# A nanobody against a Sneathiella cobalamin biosynthesis protein

A helical lysine, with a greasy stem and a charged tip, marks one end of a site on this Sneathiella cobalamin biosynthesis protein. An exposed strand edge lies at the other. All structures and binding effects described here are predicted, not measured.

Target: MKAFLGIGFRSDATLASFEDVYEKVNSGFHICGVATLSGKEKTPAFIQFISEMDVPVSVHSRESLGRFKTPSVTVKSVEIYGVSSVAEASALAAAGPSSRLCGKRQVSDDGMATAAIAMQRKTVGEV

Starting nanobody: EVQLVESGGGVVQPGGSLRLSCVASRILVSEVAIAWYRQTPGNQRDWLATIFTDGDTVYADSVKGRFTVSRDNAKNTVYLQMNSLRPEDTALYYCRDLLNNYWGQGTLVTVSS

Folding the sequences together gives this model.
């Protein structure tokens, strides 16, 4: 079972923002990849965070992410990108077809970063 | 399979310069983000600089102004130009393909008086 971390964040998020939200969202998953909205990956604090993860990092266009229906809706994300939740949508996009969100989307204490986890489709015993 | 090979490390005096190379095979350096890191014994790897597929570059504050990352697509190579080197820049330097999460073996840079 492969788990994928989706991250959404404001431009003023810090390394502490990402570490806080990661601790909140990861209840023991083995994270196999990190995903976010295209353009977000150039933010230095995010780059610092993914340097600690040692996993593949993917970025996804607002067109791709805008096609996902997510349980959470962030008003600013809809207004700016046309994406209901960057964290949830990017996790699902990275995990692939028939993937599922695991647990609730989490928000850092400072409100600057959000995270979600999606599980890749099982290949054994599934249709 | 993807392979990244760093070279150009060596011993240099403080204030000196070195250019590191990261030569890729089985991928095109123009199609992935390539990042440079360094590591000292007992410490985590430190991110230094990244060159993205569109040619944009981002630097860690600790090396901004001294280090420059560039890319030569014809040679399938990413470079790290390091100027004004300091003893604290002594480390093993790695390149990393961020999309596929491949690392090179590293090249040693020693800055000593």
């Amino acid at each position: 079972m492969k788990a994928f971390l989706g991250i959404g964040f404001r431009s003023d998020a810090t390394l502490a923002s990402f570490e806080d939200v990661y601790e909140k969202v990861n209840s023991g998953f083995h994270i196999c990849g990190v995903a976010t909205l295209s353009g977000k990956e150039k933010t230095p604090a995010f780059i610092q965070f993914i340097s600690e993860m040692d996993v593949p990092v993917s970025v996804h266009s607002r067109e791709s992410l805008g096609r996902f229906k997510t349980p959470s809706v962030t008003v600013k994300s809809v207004e700016i990108y046309g994406v209901s939740s960057v964290a949830e949508a990017s996790a699902l996009a990275a995990a692939g077809p028939s993937s599922r969100l695991c647990g609730k989307r989490q928000v850092s204490d400072d409100g600057m970063a959000t995270a979600a986890i999606a599980m890749q489709r099982k290949t054994v015993g599934e249709v | 399979e993807v392979q990244l090979v760093e070279s150009g490390g060596g011993v240099v005096q403080p204030g000196g310069s070195l250019r590191l190379s990261c030569v890729a095979s089985r991928i095109l350096v123009s199609e992935v983000a390539i990042a440079w890191y360094r590591q000292t014994p007992g410490n985590q790897r430190d991110w230094l600089a990244t060159i993205f597929t569109d040619g944009d570059t981002v630097y860690a504050d600790s090396v901004k102004g001294r280090f420059t990352v560039s890319r030569d697509n014809a040679k399938n190579t990413v470079y790290l130009q390091m100027n004004s080197l300091r003893p604290e820049d002594t480390a093993l330097y790695y390149c990393r393909d961020l999309l596929n999460n491949y690392w090179g073996q590293g090249t040693l840079v020693t800055v000593s008086s």

Numbering is sequential along each chain, not by antibody convention. The lysine, target K42, faces the binder's CDR2 loop, while CDR3 runs along target D54 to V57. Each mutant is made from and compared with the working design, the best so far; replacements carry forward only where stated.

## R to K at position 96, L to V at position 99

Binder R96 hydrogen-bonds to the backbone of target V55, and L99 grazes target P56 and V57. These replacements shift predicted binding very unfavorably, and no reliable pose emerges. Lysine may lack the reach of arginine, though the effects cannot be separated.

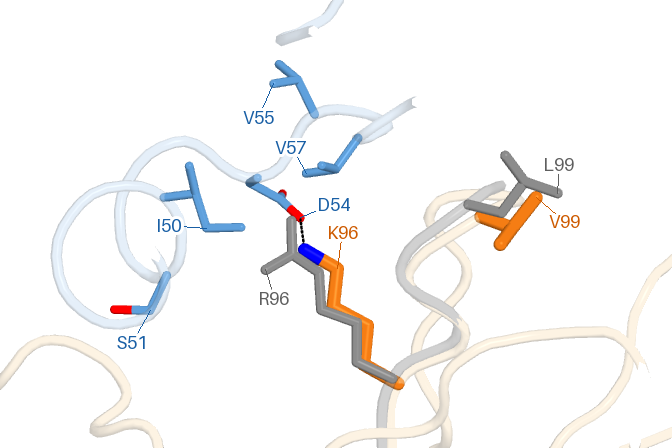
R to K at position 96 and L to V at position 99 near target V55 and V57, with old side chains gray, new ones orange and target residues blue. Dashes in these pictures mark polar contacts in a single prediction; the text follows the consensus of the predictions, so the two can differ.

## F to R at position 52

Binder F52 rests against target E41 and K42. Arginine seems to hurt modelled binding badly. Its contacts are uncertain, but it plausibly trades aromatic packing for repulsion from K42.

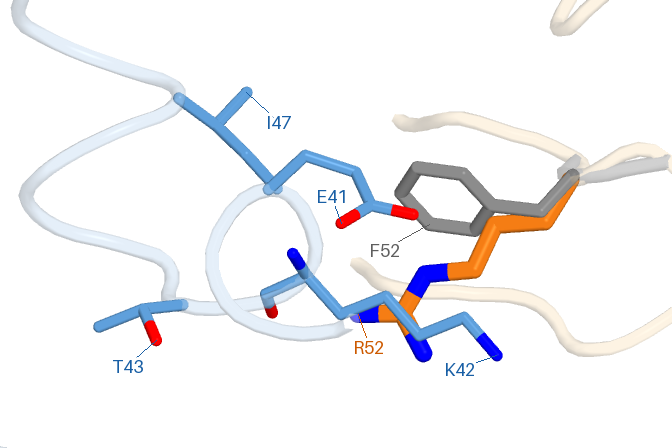
F to R at position 52, overlaid on the earlier pose, near target E41 and K42.

## R to K at position 96, L to I at position 99

Binder R96, bonded to target V55, again becomes lysine, while the lightly engaged L99 becomes its isomer. This makes for a far worse predicted binder, without a dependable pose. Suspicion falls on the shared lysine, although valine and isoleucine also share beta branching.

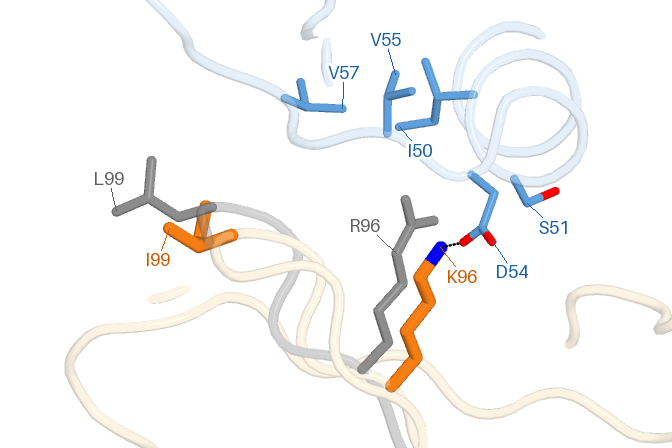
R to K at position 96 and L to I at position 99 near target V55 and V57.

## V to L at position 58, N to H at position 101

Binder V58 contacts target K42 and I47; binder N101 hydrogen-bonds to target D54 and lies against V55 and P56. The pair strongly disfavors computed binding, leaving the pose unresolved. Larger side chains may fit poorly at either position.

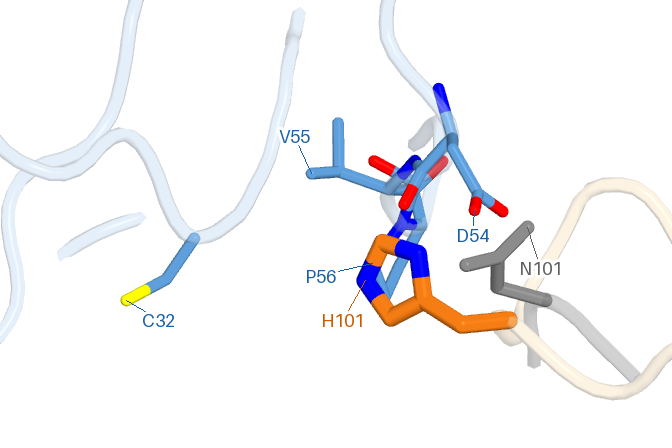
N to H at position 101, overlaid on the earlier pose, near target D54, V55 and P56.

## D to Y at position 54, L to W at position 99

Binder D54 forms a salt bridge with target K42, while L99 skims target P56 and V57. So edited, the binder is expected to bind far less strongly. No clear pose remains; lost charge pairing or added bulk could be responsible.

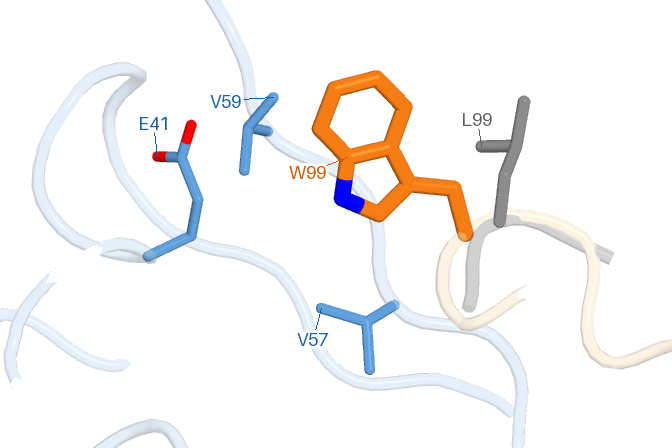
L to W at position 99 near target E41, V57 and V59.

## D to G at position 56

Binder D56 lies against target K42 and pairs with its charge. The glycine mutant is predicted to engage the target much less strongly than the working design. Its placement is uncertain, but losing the carboxylate, and perhaps loosening the loop, probably matters.

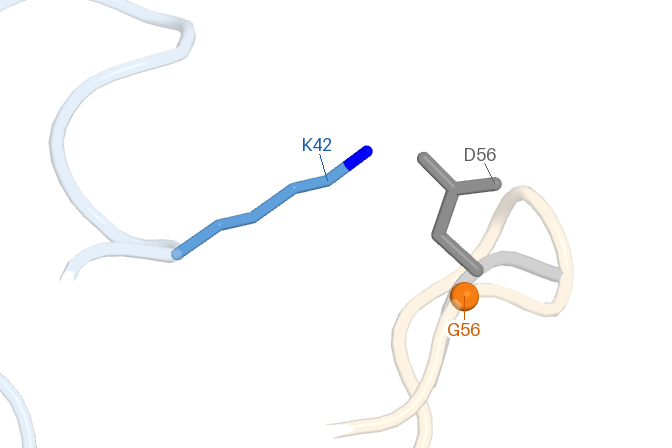
D to G at position 56 beside target K42.

## R to V at position 96, L to V at position 99

Binder R96 reaches the backbone of target V55, with binder L99 at the interface's fringe. Valines here shift computed binding sharply for the worse, with no trustworthy pose. One likely cost is that valine's side chain cannot donate a hydrogen bond.

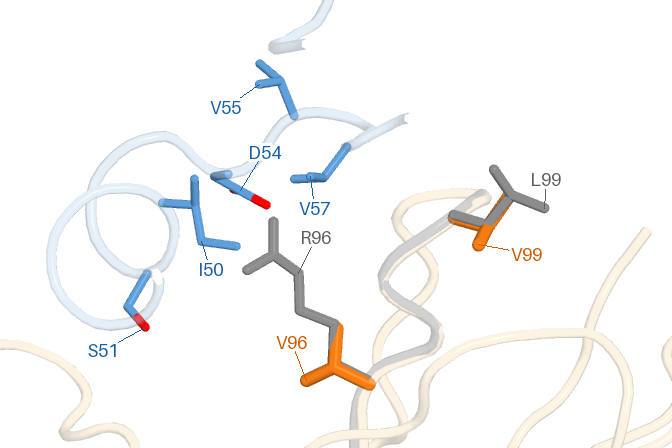
R to V at position 96 and L to V at position 99, overlaid on the earlier pose, near target V55 and V57.

## F to D at position 52, D to Y at position 56

Binder F52 and D56 both meet target K42. Exchanging their aromatic and acidic characters seems very harmful to predicted binding. The pose is undetermined, but the arrangement of ring and charge may matter as much as their presence.

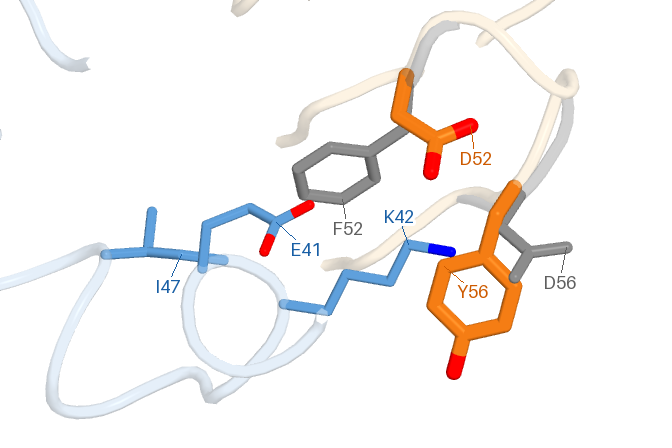
F to D at position 52 and D to Y at position 56, overlaid on the earlier pose, near target E41 and K42.

## N to R at position 101

Binder N101 hydrogen-bonds to the backbone and side chain of target D54. Arginine makes for a much worse modelled binder that cannot be reliably placed. Complementary charge apparently cannot substitute for a short amide's geometry.

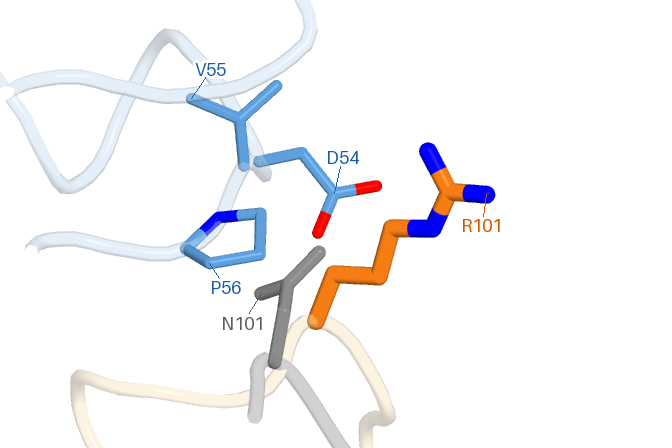
N to R at position 101 near target D54, V55 and P56.

## E to K at position 31

Binder E31, in CDR1, has no lasting target contact. Lysine favors predicted binding and joins the working design. It finds no steady partner either, so contacts do not explain the gain.

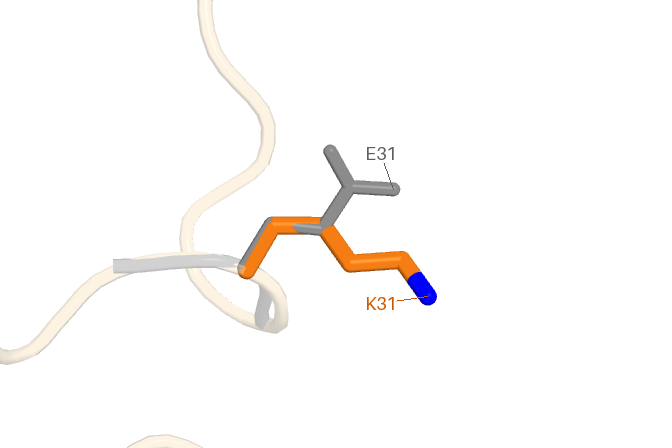
E to K at position 31, with no target residue near enough to draw.

## L to F at position 99, N to Y at position 100

Binder L99 now grazes target P56, V57 and S58, and binder N100 brushes P56. With these rings, the binder is expected to bind more strongly, and both are kept. F99 lightly meets target P56, V57 and V59, while Y100 still only brushes P56, leaving the cause unclear.

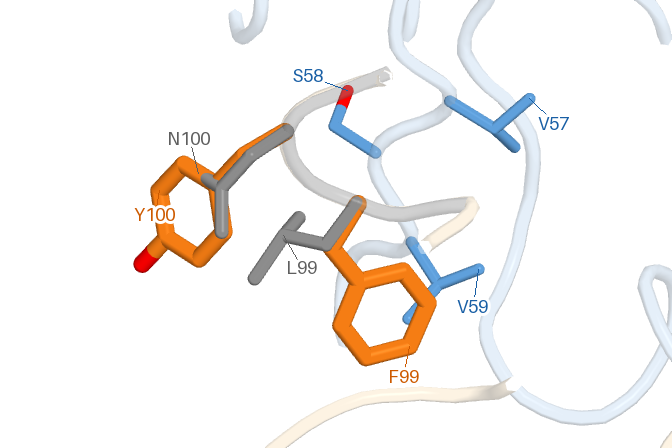
L to F at position 99 and N to Y at position 100 near target V57, S58 and V59.

## V to I at position 58, L to Y at position 98

Binder V58 now nestles against target K42, P44 and I47; binder L98 shares a backbone hydrogen bond with target V57. This mutant is predicted to engage the target less strongly than the working design. Y98 keeps that bond and contacts target I50, whose backbone also bonds to binder R96. However, I58 loses contact with K42, which may outweigh those additions.

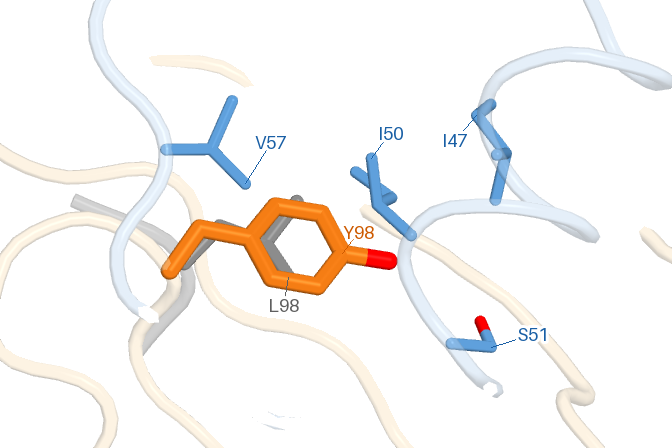
L to Y at position 98 near target I50 and V57.

## A to F at position 33, F to L at position 99

Binder A33 has no steady contact, and binder F99 only skims the target's strand edge. Together the replacements shift computed binding favorably, and both carry forward. F33 lies against target E41 and V59, while the restored L99 grazes target P56 and V57. The new ring probably covers surface that alanine cannot reach.

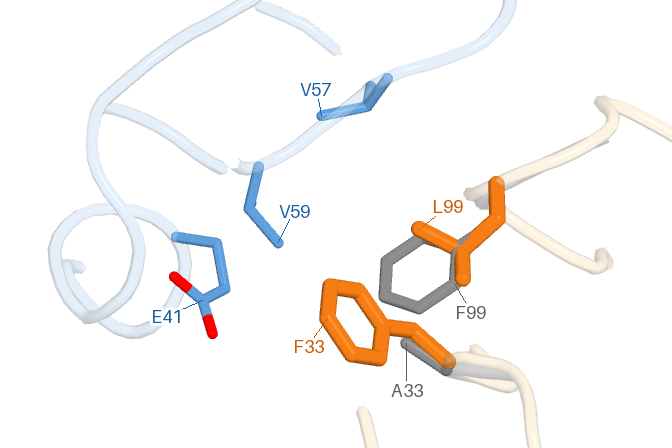
A to F at position 33 and F to L at position 99 near target E41, V57 and V59.

## F to G at position 33

Binder F33 spans target E41 and V59. Glycine seems to hurt modelled binding greatly. It makes no steady contact, and binder V58 loses target P44, although binder R96 gains a bond to the backbone of target I50. This isolated replacement suggests that the ring's packing matters.

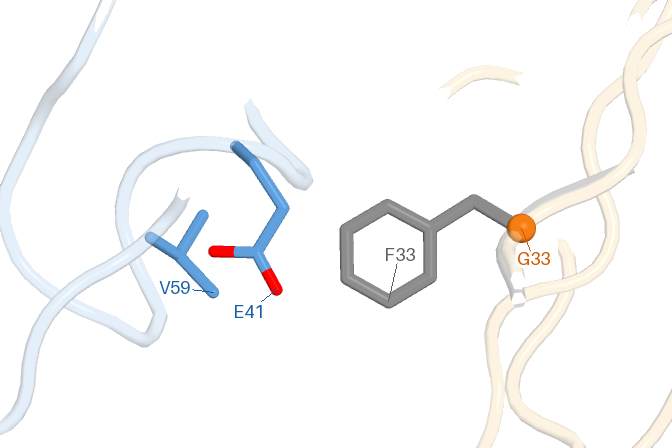
F to G at position 33 near target E41 and V59.

## T to R at position 50, Y to F at position 100

Binder T50 and Y100 lightly touch target I47 and P56, respectively. The pair makes for a far worse predicted binder with no settled pose. Arginine may crowd a charge against hydrophobic I47, though the lost tyrosine hydroxyl could contribute.

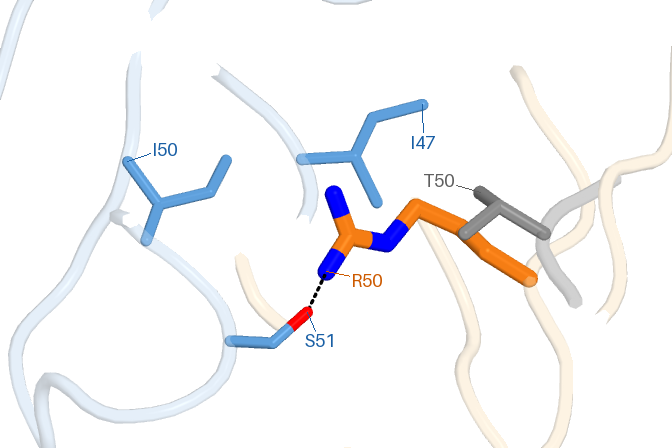
T to R at position 50 near target I47, I50 and S51.

## F to N at position 33, N to I at position 101

Binder F33 covers target E41 and V59, while binder N101 hydrogen-bonds to target D54. These replacements strongly disfavor computed binding. N33 has no lasting contact, and I101 touches target D54, V55 and P56 without hydrogen bonding. Binder R96 gains a salt bridge to target D54, but it and binder L98 lose their bonds to the target backbone. Lost packing and lost hydrogen bonds may both contribute.

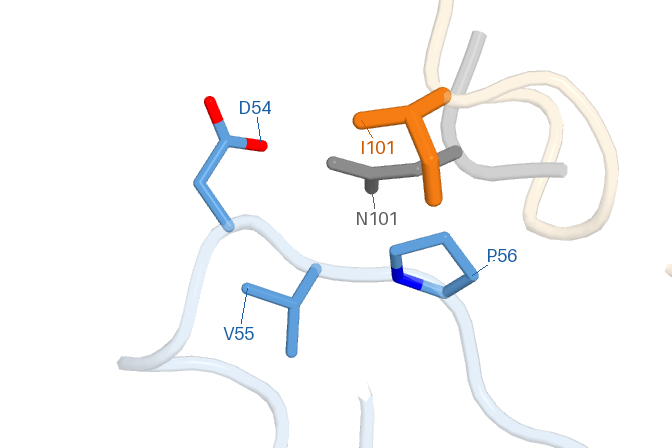
N to I at position 101 near target D54, V55 and P56.

## F to Q at position 52, L to Y at position 99

Binder F52 leans on target E41 and K42, and L99 brushes target P56 and V57. So edited, the binder is expected to bind less strongly. Q52 meets target I47 instead, while Y99 adds a light touch on E41. Neighboring contacts rearrange: binder F33 trades target V59 for I47, and binder D56 stops packing against K42. Weaker enclosure of that lysine is a plausible cause.

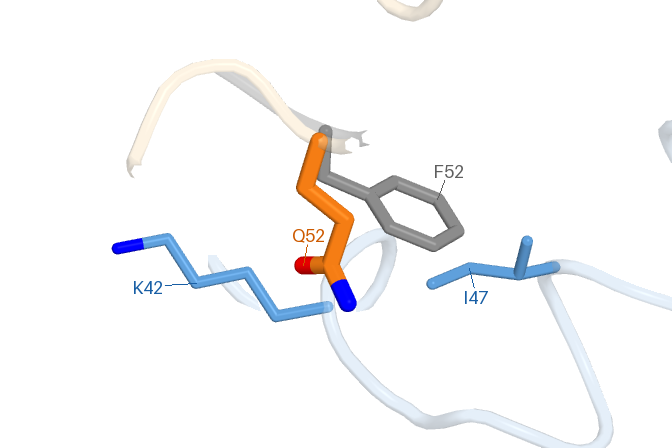
F to Q at position 52 near target K42 and I47, with the old binder overlaid on the new pose.

## What the target wants

The best design carries E to K at position 31, A to F at position 33 and N to Y at position 100. Its predicted binding is far better than at the start, and its interface is confidently modelled.

Final nanobody: EVQLVESGGGVVQPGGSLRLSCVASRILVSKVFIAWYRQTPGNQRDWLATIFTDGDTVYADSVKGRFTVSRDNAKNTVYLQMNSLRPEDTALYYCRDLLYNYWGQGTLVTVSS

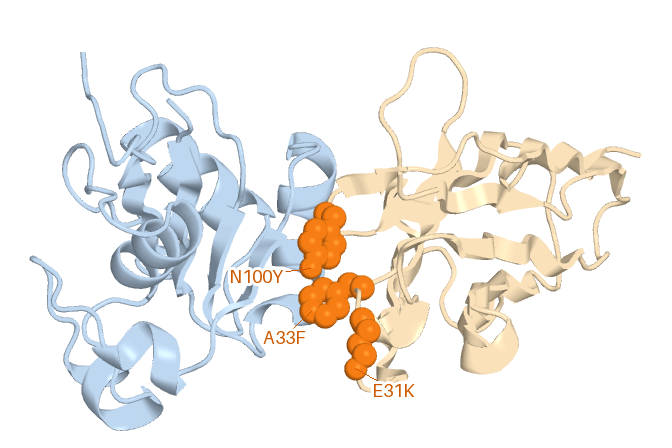
The final complex, with the target pale blue, the binder pale orange and side chains differing from the start as orange spheres.

Around target K42, the predictions favor aspartates at binder positions 54 and 56, an aromatic ring at 52 and, less certainly, a compact valine at 58. They favor another ring at 33, spanning target E41 and V59. Along target D54 to V57, hydrogen bonds come from binder R96, the backbone of L98, the short amide of N101 and W103. Binder Y37 and W47 rest on the target helix but are untested, and contacts do not explain the value of binder K31 or establish that of Y100.

The predictions most clearly discourage glycine at binder positions 33 and 56 and arginine at 52 and 101. Paired replacements also caution against shortening R96, removing the charge at 54 or placing arginine at 50.